# Mutating a nanobody against pyrrolidone-carboxylate peptidase

The target is a bacterial pyrrolidone-carboxylate peptidase: MKILVSGFDPFGGEKINPAIESVKLLPDSIKGNEIIKIEIPTVIGKSVDKLKEKIKEVKPDVVISVGQAGGREDITVERVAINVDDCRIKDNEGNQPIDEKIAEDGPDAYLLTLPIKAMVENIKSANIPASVSNTAGTFICNHVAYGMAHVRATEYPNMRTGFIHIPFLPEQVLNKPHTASMNLDTIAKALEKAIEAVIDNDEDIKVTGGKTH

The starting nanobody, numbered sequentially along its chain: EVQLVESGGGLVRAGGSLRLSCAASLRGYEDDVIRVGWFRQDPGKEREFVAAISLLYGSTSYPDSVKGRFTISKDNARNAVYLQMNNLKPEDTAVYYCAVTIFFSGIPDPDEYWGQGTQVTVSS

Folding the sequences together gives this model.
Amino acid sequence: MKILVSGFDPFGGEKINPAIESVKLLPDSIKGNEIIKIEIPTVIGKSVDKLKEKIKEVKPDVVISVGQAGGREDITVERVAINVDDCRIKDNEGNQPIDEKIAEDGPDAYLLTLPIKAMVENIKSANIPASVSNTAGTFICNHVAYGMAHVRATEYPNMRTGFIHIPFLPEQVLNKPHTASMNLDTIAKALEKAIEAVIDNDEDIKVTGGKTH
Amino acid sequence: EVQLVESGGGLVRAGGSLRLSCAASLRGYEDDVIRVGWFRQDPGKEREFVAAISLLYGSTSYPDSVKGRFTISKDNARNAVYLQMNNLKPEDTAVYYCAVTIFFSGIPDPDEYWGQGTQVTVSS
């Protein structure tokens, strides 16, 4: 199995992005399956375009995109992506779409096609907090999650796609009092456990993972 | 738009108790990670952290100076956060501010909103 894993480039004037830094720590192979790593631009449109080019070149069985959602206290595996860009700030090239569709020919939402509950349970088995999330936001992370689900649905129906959000690193919260963080090595281990669950599960497991809010 | 309403400040003797309230209009942010905190400031000094709670996770934190005396809690039904202040001391005299921090996916800098402040005065 070929597994393509993406992380975003540094946003704004930041020197690093923990998303791509955690992806770089993954081994080149997990359970005998090839791990292919790519850095994508934090740019509406171009992020998806770069992934499309890599998918055409590699023909992966699985695409997993990683992004940061600071303030979250655990690793979160996304259930859904919605067909809207509604950007609170500009991306790295000054784009700020507001209430615009990501794909004019796409449905309002996609359920993502990874075994999200198996992924969460496997991460937790390594003593790392994790849960299922029902929102990837409406900025670059949701944009990529929706874009890859749409590429799957229209061009590669046997490919599976999904999105993982990671929390802040400790060095990002030194001046943010009482804000949760997770060490980069722990995040990388969580990603490895999530990928093992994808390899081991063609279909998701049936356990409680719903939220009332 | 986030709006904050603080209440519950006043004058109290040392050893007494007060309960501060922060009511926040957070409509449209129901799915976001929101942290509500209390800070206090003496004239001429920097603002000091007092307590925080995550609305999503329920986790709380306190500095050593108030731990065991102050308790932060939330009331989801009333969209309010409370700071119960027990065994008050003259050094707890300050203006107390409610602060709301809202975090968003893919954005490293959160949004912060501050209340007007409420005076707490503890007499000996």
């Amino acid at each position: 199995m070929k597994i393509l894993v993406s992380g975003f480039d540094p946003f704004g004037g930041e020197k690093i992005n923990p998303a791509i830094e955690s992806v770089k720590l993954l081994p080149d192979s997990i359970k005998g399956n090839e791990i292919i790593k790519i850095e994508i631009p934090t740019v509406i449109g171009k992020s998806v375009d770069k992934l499309k080019e890599k998918i055409k070149e590699v023909k992966p069985d699985v695409v997993i995109s990683v992004g940061q959602a600071g303030g979250r206290e655990d690793i979160t595996v996304e259930r859904v992506a919605i067909n809207v860009d509604d950007c609170r700030i500009k991306d790295n090239e000054g784009n700020q779409p507001i209430d615009e569709k990501i794909a004019e020919d796409g449905p309002d939402a996609y359920l993502l096609t990874l075994p999200i509950k198996a992924m969460v349970e496997n991460i937790k088995s390594a003593n790392i907090p994790a849960s299922v999330s029902n929102t990837a936001g409406t900025f670059i992370c949701n944009h990529v999650a929706y874009g890859m689900a749409h590429v799957r649905a229209t061009e590669y129906p046997n490919m599976r796609t999904g999105f993982i959000h990671i929390p802040f690193l400790p060095e990002q919260v030194l001046n943010k009092p009482h804000t949760a963080s997770m060490n980069l090595d722990t995040i990388a281990k969580a990603l490895e456990k999530a990928i093992e669950a994808v390899i081991d599960n063609d279909e998701d497991i049936k356990v409680t993972g719903g939220k009332t809010h | 738009e986030v709006q904050l309403v603080e209440s519950g400040g006043g004058l109290v003797r040392a050893g007494g108790s007060l309960r501060l309230s922060c009511a926040a209009s957070l409509r449209g942010y129901e799915d976001d990670v929101i942290r509500v905190g209390w800070f206090r400031q003496d004239p001429g000094k920097e603002r000091e952290f007092v307590a925080a709670i995550s609305l999503l996770y329920g986790s709380t934190s306190y500095p050593d100076s108030v731990k065991g005396r102050f308790t932060i809690s939330k009331d989801n039904a009333r969209n309010a956060v409370y700071l119960q202040m027990n065994n008050l001391k003259p050094e707890d005299t300050a203006v107390y501010y409610c602060a709301v921090t809202i975090f968003f996916s893919g954005i490293p800098d959160p949004d912060e909103y501050w209340g007007q402040g409420t005076q707490v005065t503890v007499s000996s």

All structures and binding effects here come from computer predictions, not laboratory tests.

1. Does the R35T/D111E mutant improve predicted binding? Yes, and it becomes the parent sequence. In CDR1, Thr35 trades arginine's hydrogen bonds to target Pro177, His178 and Thr179 for packing against His178. In CDR3, Glu111 keeps the salt bridge to target Arg88, which the nanobody's Tyr29 now hydrogen-bonds. Framework Phe39 and Phe49 settle against target Pro177, perhaps using room the arginine leaves.

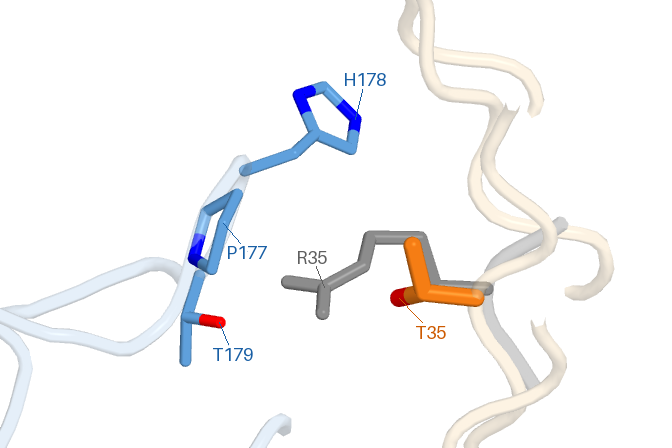
R35T beside target Pro177, His178 and Thr179, with the old side chain gray, the new one orange and target residues blue. Here and below, any dashes link polar atoms that lie close in one sampled model; a bond that most other predictions lack is treated as absent in the text.

2. How does V33P/S105G fare against the parent sequence? Far worse, with no reliable binding pose predicted. Val33 in CDR1 normally rests on target Gly71 and Arg72, while Ser105 in CDR3 hydrogen-bonds to target His165 and the Ala136 backbone. Proline restricts one loop and glycine strips a side chain from the other, so either could be responsible.

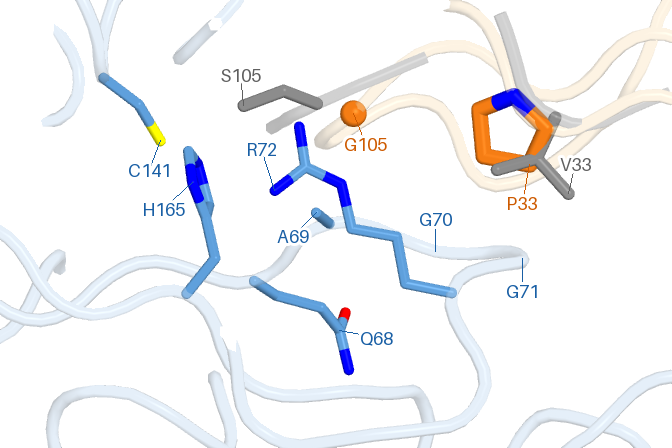
V33P and S105G near target Gly71, Arg72 and His165.

3. Can S59Q/E111W out-bind the parent sequence? No, it is predicted to fall far short, without a convincing pose. Ser59 in CDR2 links target Glu73 and His178 through hydrogen bonds, and glutamine may be too long for that job. Tryptophan cannot replace Glu111's salt bridge to target Arg88.

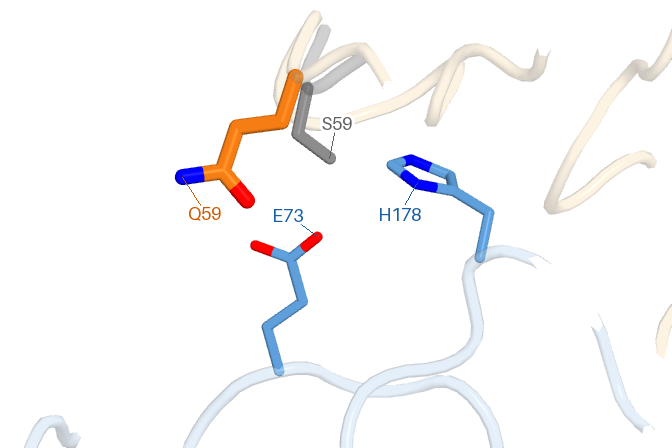
S59Q with target Glu73 and His178, overlaid on the parent's pose.

4. Is I53N/P110Y a predicted upgrade? No, a steep downgrade, and the docking becomes uncertain. Ile53 in CDR2 only grazes target His178, whereas Pro110 in CDR3 lies against target Lys176. Losing a hydrophobic side chain or a rigid proline could disturb the loops' shapes.

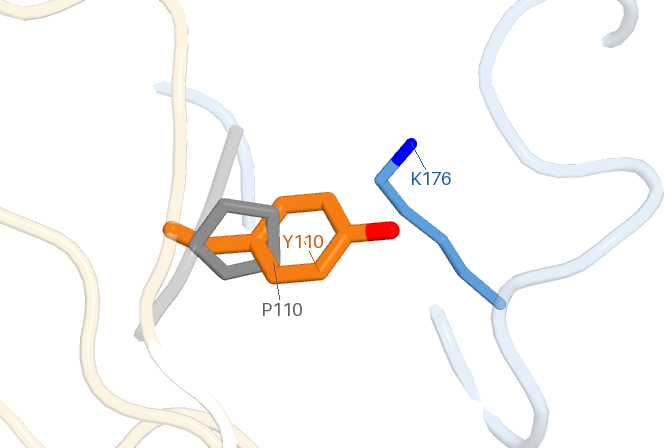
P110Y with target Lys176, overlaid on the parent's pose.

5. Does F103I/G106Y improve modelled binding? No, it is a major regression with no dependable pose. In the parent's CDR3, Phe103 nestles against target Gly70, Gly71, Phe168 and Thr179, and Gly106 forms a backbone hydrogen bond with Gln68 on a target strand. Isoleucine lacks the flat ring, and tyrosine may crowd that close backbone approach.

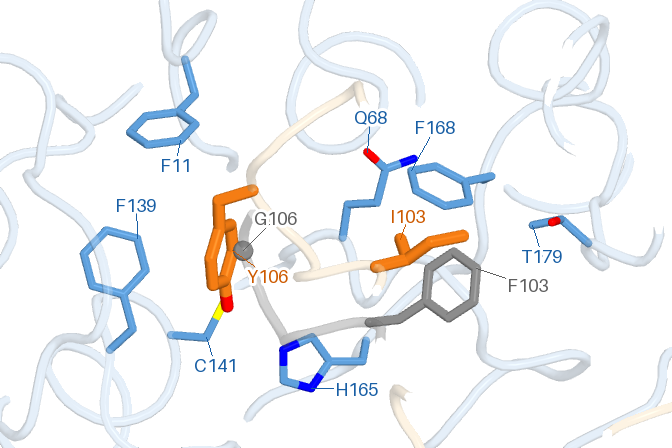
F103I and G106Y among target Gln68, Phe168 and Thr179.

6. How does G28A/T60Y compare in the predictions? It fares better and becomes the parent sequence. Position 28 in CDR1 has no consistent target contact, and position 60 in CDR2 just brushes target His178 before and after. The nanobody's Tyr29 even lets go of target Arg88, so the contacts do not explain the gain.

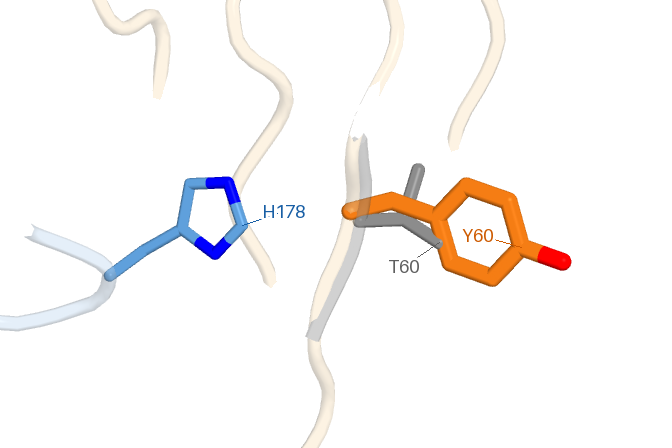
T60Y beside target His178.

7. Can E30D/S105P out-bind the parent sequence? No, its predicted binding is much weaker. Position 30 in CDR1 has no lasting target contact either way. Pro105 exchanges serine's hydrogen bonds for packing on target Ala69, Ala136, Gly137 and His165. The pose shifts, costing both framework contacts with target Pro177 and Ser59's backbone bond to target His178. This mutant alone cannot show which mutation causes that.

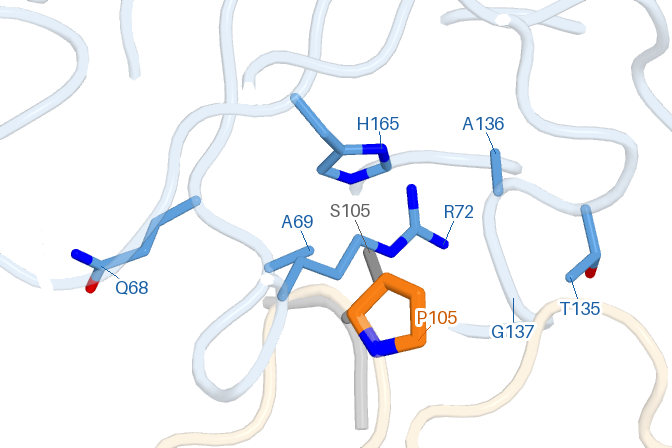
S105P among target Ala69, Ala136, Gly137 and His165.

8. Is V33Y/P110E an upgrade? No, a large predicted downgrade. Tyr33 keeps valine's contact with target Arg72 but loses Gly71, while Glu110 turns packing on target Lys176 into a salt bridge. Despite this and other new contacts, Ser59 loses a hydrogen bond to target His178 and Pro108 leaves target Phe11. An attractive charge pair apparently cannot make up for the altered fit.

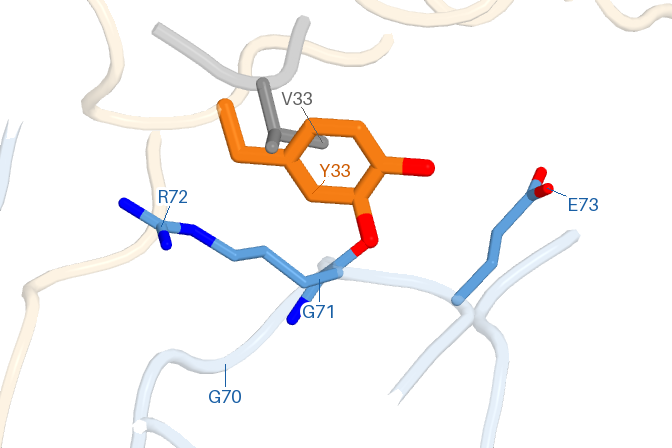
V33Y near target Gly71 and Arg72.

9. Does Y57F/S105M improve predicted binding? No, it regresses sharply and lacks a trustworthy pose. Tyr57 in CDR2 lies on target Arg72 and Glu73 and hydrogen-bonds to the Glu73 backbone, which needs the hydroxyl that phenylalanine lacks. Methionine may also be too long for Ser105's spot against target His165.

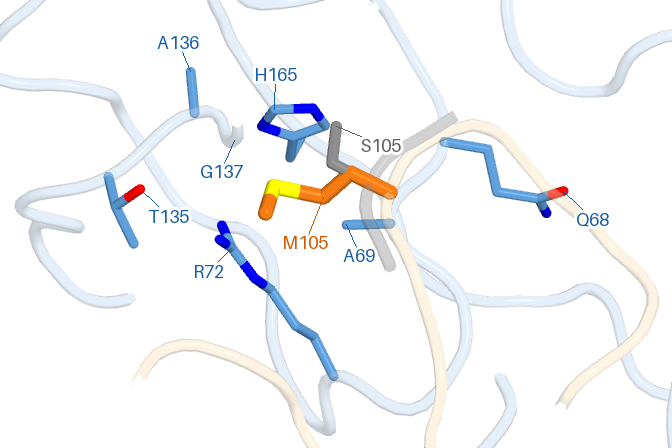
S105M near target Ala136 and His165.

10. How does F104Y/S105G fare? Much worse, according to the prediction. In CDR3, Tyr104 leans on target Arg88 just as phenylalanine does, but Gly105 loses serine's contacts with target Ala136 and His165. Nanobody Asp31 newly touches target Thr135. Glycine is the likelier culprit, since both mutants carrying it do badly, though neither isolates it.

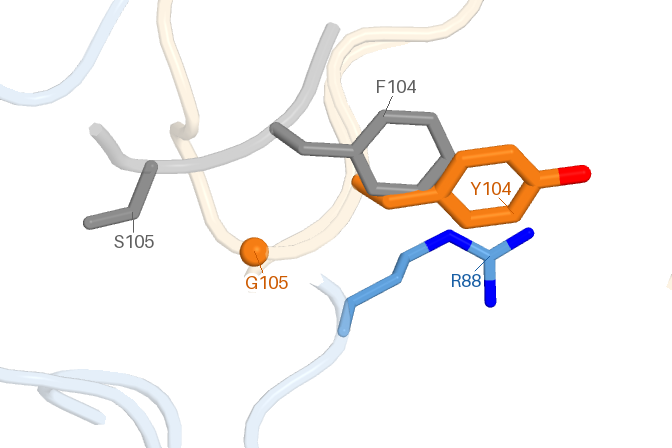
F104Y and S105G with target Arg88, the parent overlaid on the mutant's pose.

11. Can Y57F/F103P out-bind the parent sequence? No, it falls far short in the prediction, with no credible pose. Position 57 again loses the hydroxyl that bonds to target Glu73. Proline removes Phe103's ring from target Gly70, Gly71, Phe168 and Thr179 and may also bend CDR3.

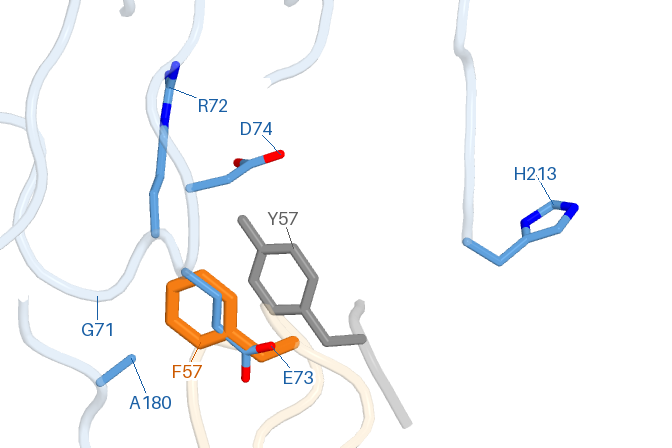
Y57F near target Arg72 and Glu73, overlaid on the parent's pose.

12. Is L56T/S105P a predicted upgrade? Yes, and it becomes the parent sequence. Neither residue at CDR2 position 56 holds a target contact. Pro105 again replaces hydrogen bonds with packing on target Ala69, Ala136, Gly137 and His165, now with the other contacts intact. A compact ring seems to suit this site, which casts suspicion on E30D in mutant 7, although L56T may contribute to the gain here.

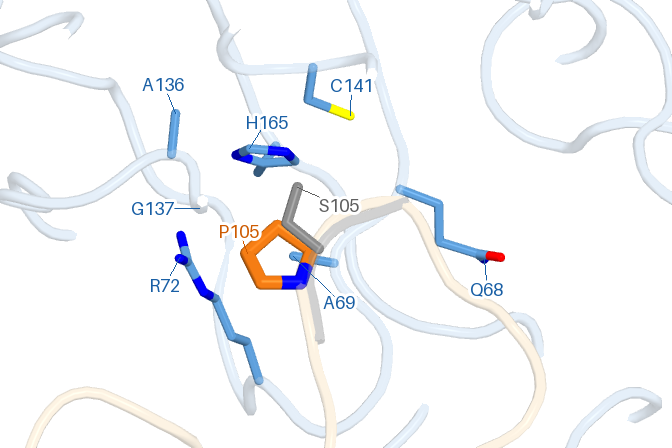
S105P against target Ala69, Ala136, Gly137 and His165.

13. Does Y57R/I107V improve computed binding? No, it is a severe regression, and no pose is well supported. Arginine replaces Tyr57's ring with a positive charge beside target Arg72, where repulsion is plausible. Valine shortens Ile107, the CDR3 side chain that rests on target Ile89 and Phe139.

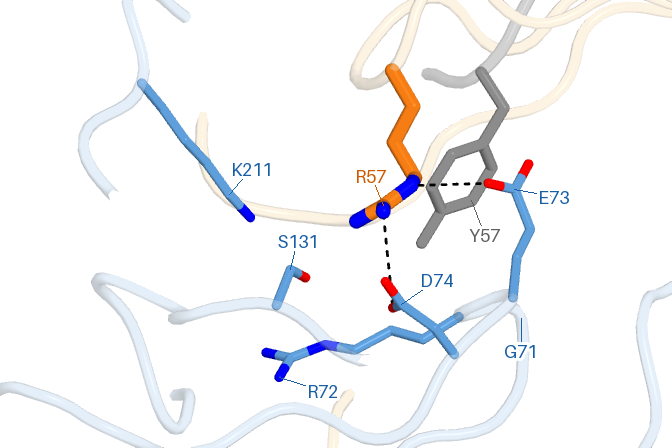
Y57R near target Arg72, Glu73 and Asp74.

14. How does Y57M/I107P fare against the parent sequence? It is predicted to bind far less well. Met57 still touches target Glu73 but loses the hydrogen bond and the Arg72 contact. Pro107 keeps target Ile89 and Phe139 and adds Phe11, while nanobody Asp32 gains a salt bridge to target Arg88. The lost contacts point toward position 57, though proline could also strain CDR3.

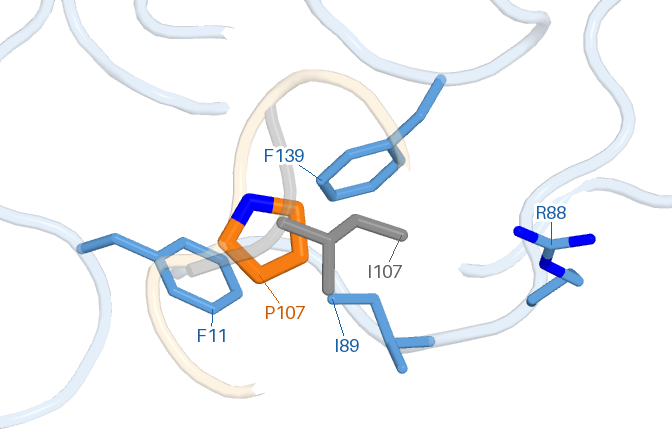
I107P among target Phe11, Ile89 and Phe139.

15. Can Y60W/I107V out-bind the parent sequence? No, the prediction is roughly a tie, so the parent stays. Trp60 grazes target His178 as tyrosine does, and Val107 retains target Ile89 and Phe139. Elsewhere, Tyr29 regains its hydrogen bond to target Arg88, while nanobody Asp109 nears the like-charged target Glu14. Valine appears tolerable, suggesting that Y57R is the main problem in mutant 13.

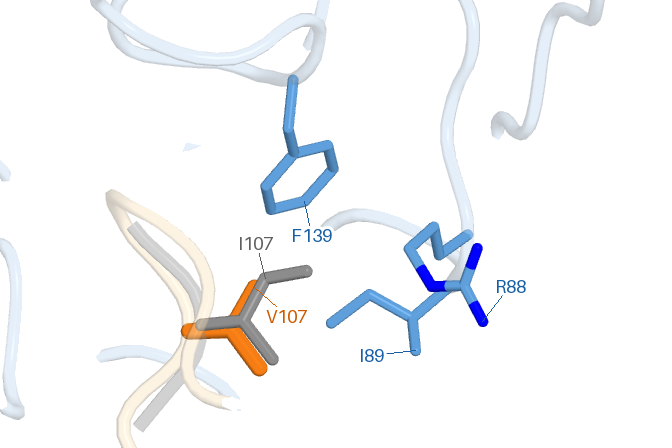
I107V beside target Ile89 and Phe139.

16. Is S61T/F103Y an upgrade? No, a predicted downgrade. Thr61 in CDR2 preserves serine's hydrogen bond and packing with target His178. Tyr103 keeps target Gly70, Gly71 and Phe168 but loses Thr179, while Pro105 slips off target Ala69 and Pro110 off target Lys176. The extra hydroxyl may displace CDR3, though threonine could share the blame.

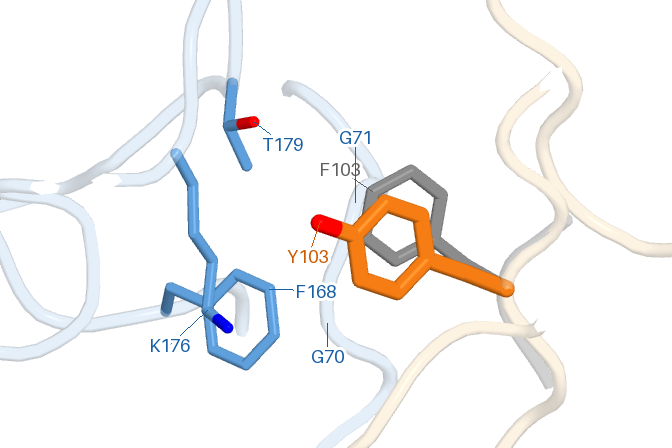
F103Y among target Gly70, Gly71, Phe168 and Thr179.

The best design is mutant 12, which carries G28A, R35T, L56T, T60Y, S105P and D111E. It has a confidently modelled interface and is predicted to bind far better than the starting nanobody: EVQLVESGGGLVRAGGSLRLSCAASLRAYEDDVITVGWFRQDPGKEREFVAAISLTYGSYSYPDSVKGRFTISKDNARNAVYLQMNNLKPEDTAVYYCAVTIFFPGIPDPEEYWGQGTQVTVSS

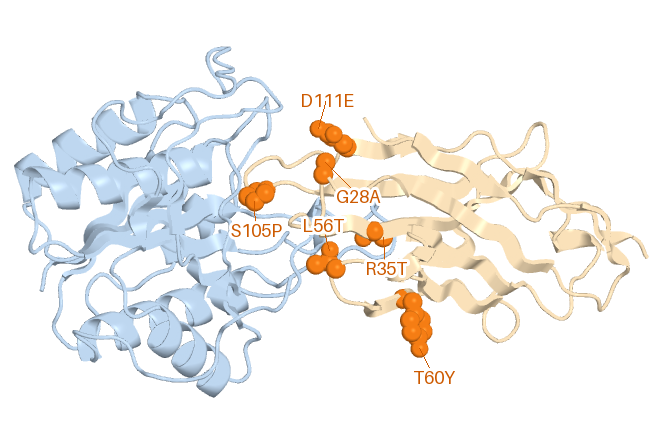
The final complex, with the target pale blue, the nanobody pale orange and side chains that differ from the start as orange spheres.

So what does this target want? The predictions favor a close-fitting, largely nonpolar CDR3, although paired mutations make each position's preference an inference. That means phenylalanine at 103 against target Gly70, Gly71, Phe168 and Thr179, proline or serine at 105 beside target His165, and glycine at 106 for the backbone bond to target Gln68. Isoleucine or valine at 107 covers target Ile89 and Phe139, and prolines at 108 and 110 meet target Phe11 and Lys176. Target Arg88 takes an aromatic ring from 104 and an acid from 111.

Outside CDR3, the predictions favor Val33 and Tyr57 on the target's Gly71–Glu73 loop, with tyrosine supplying both a ring and a hydrogen bond. Small polar serines at 59 and 61 hold target His178, and Phe39 and Phe49 cover target Pro177, alongside a short threonine at 35.

The predictions argue against replacing Tyr57 or Phe103, putting glycine at 105, or adding bulk at 33, 59, 106 or 110. They also caution against judging by new contacts alone, since mutants can gain a salt bridge and still fare far worse.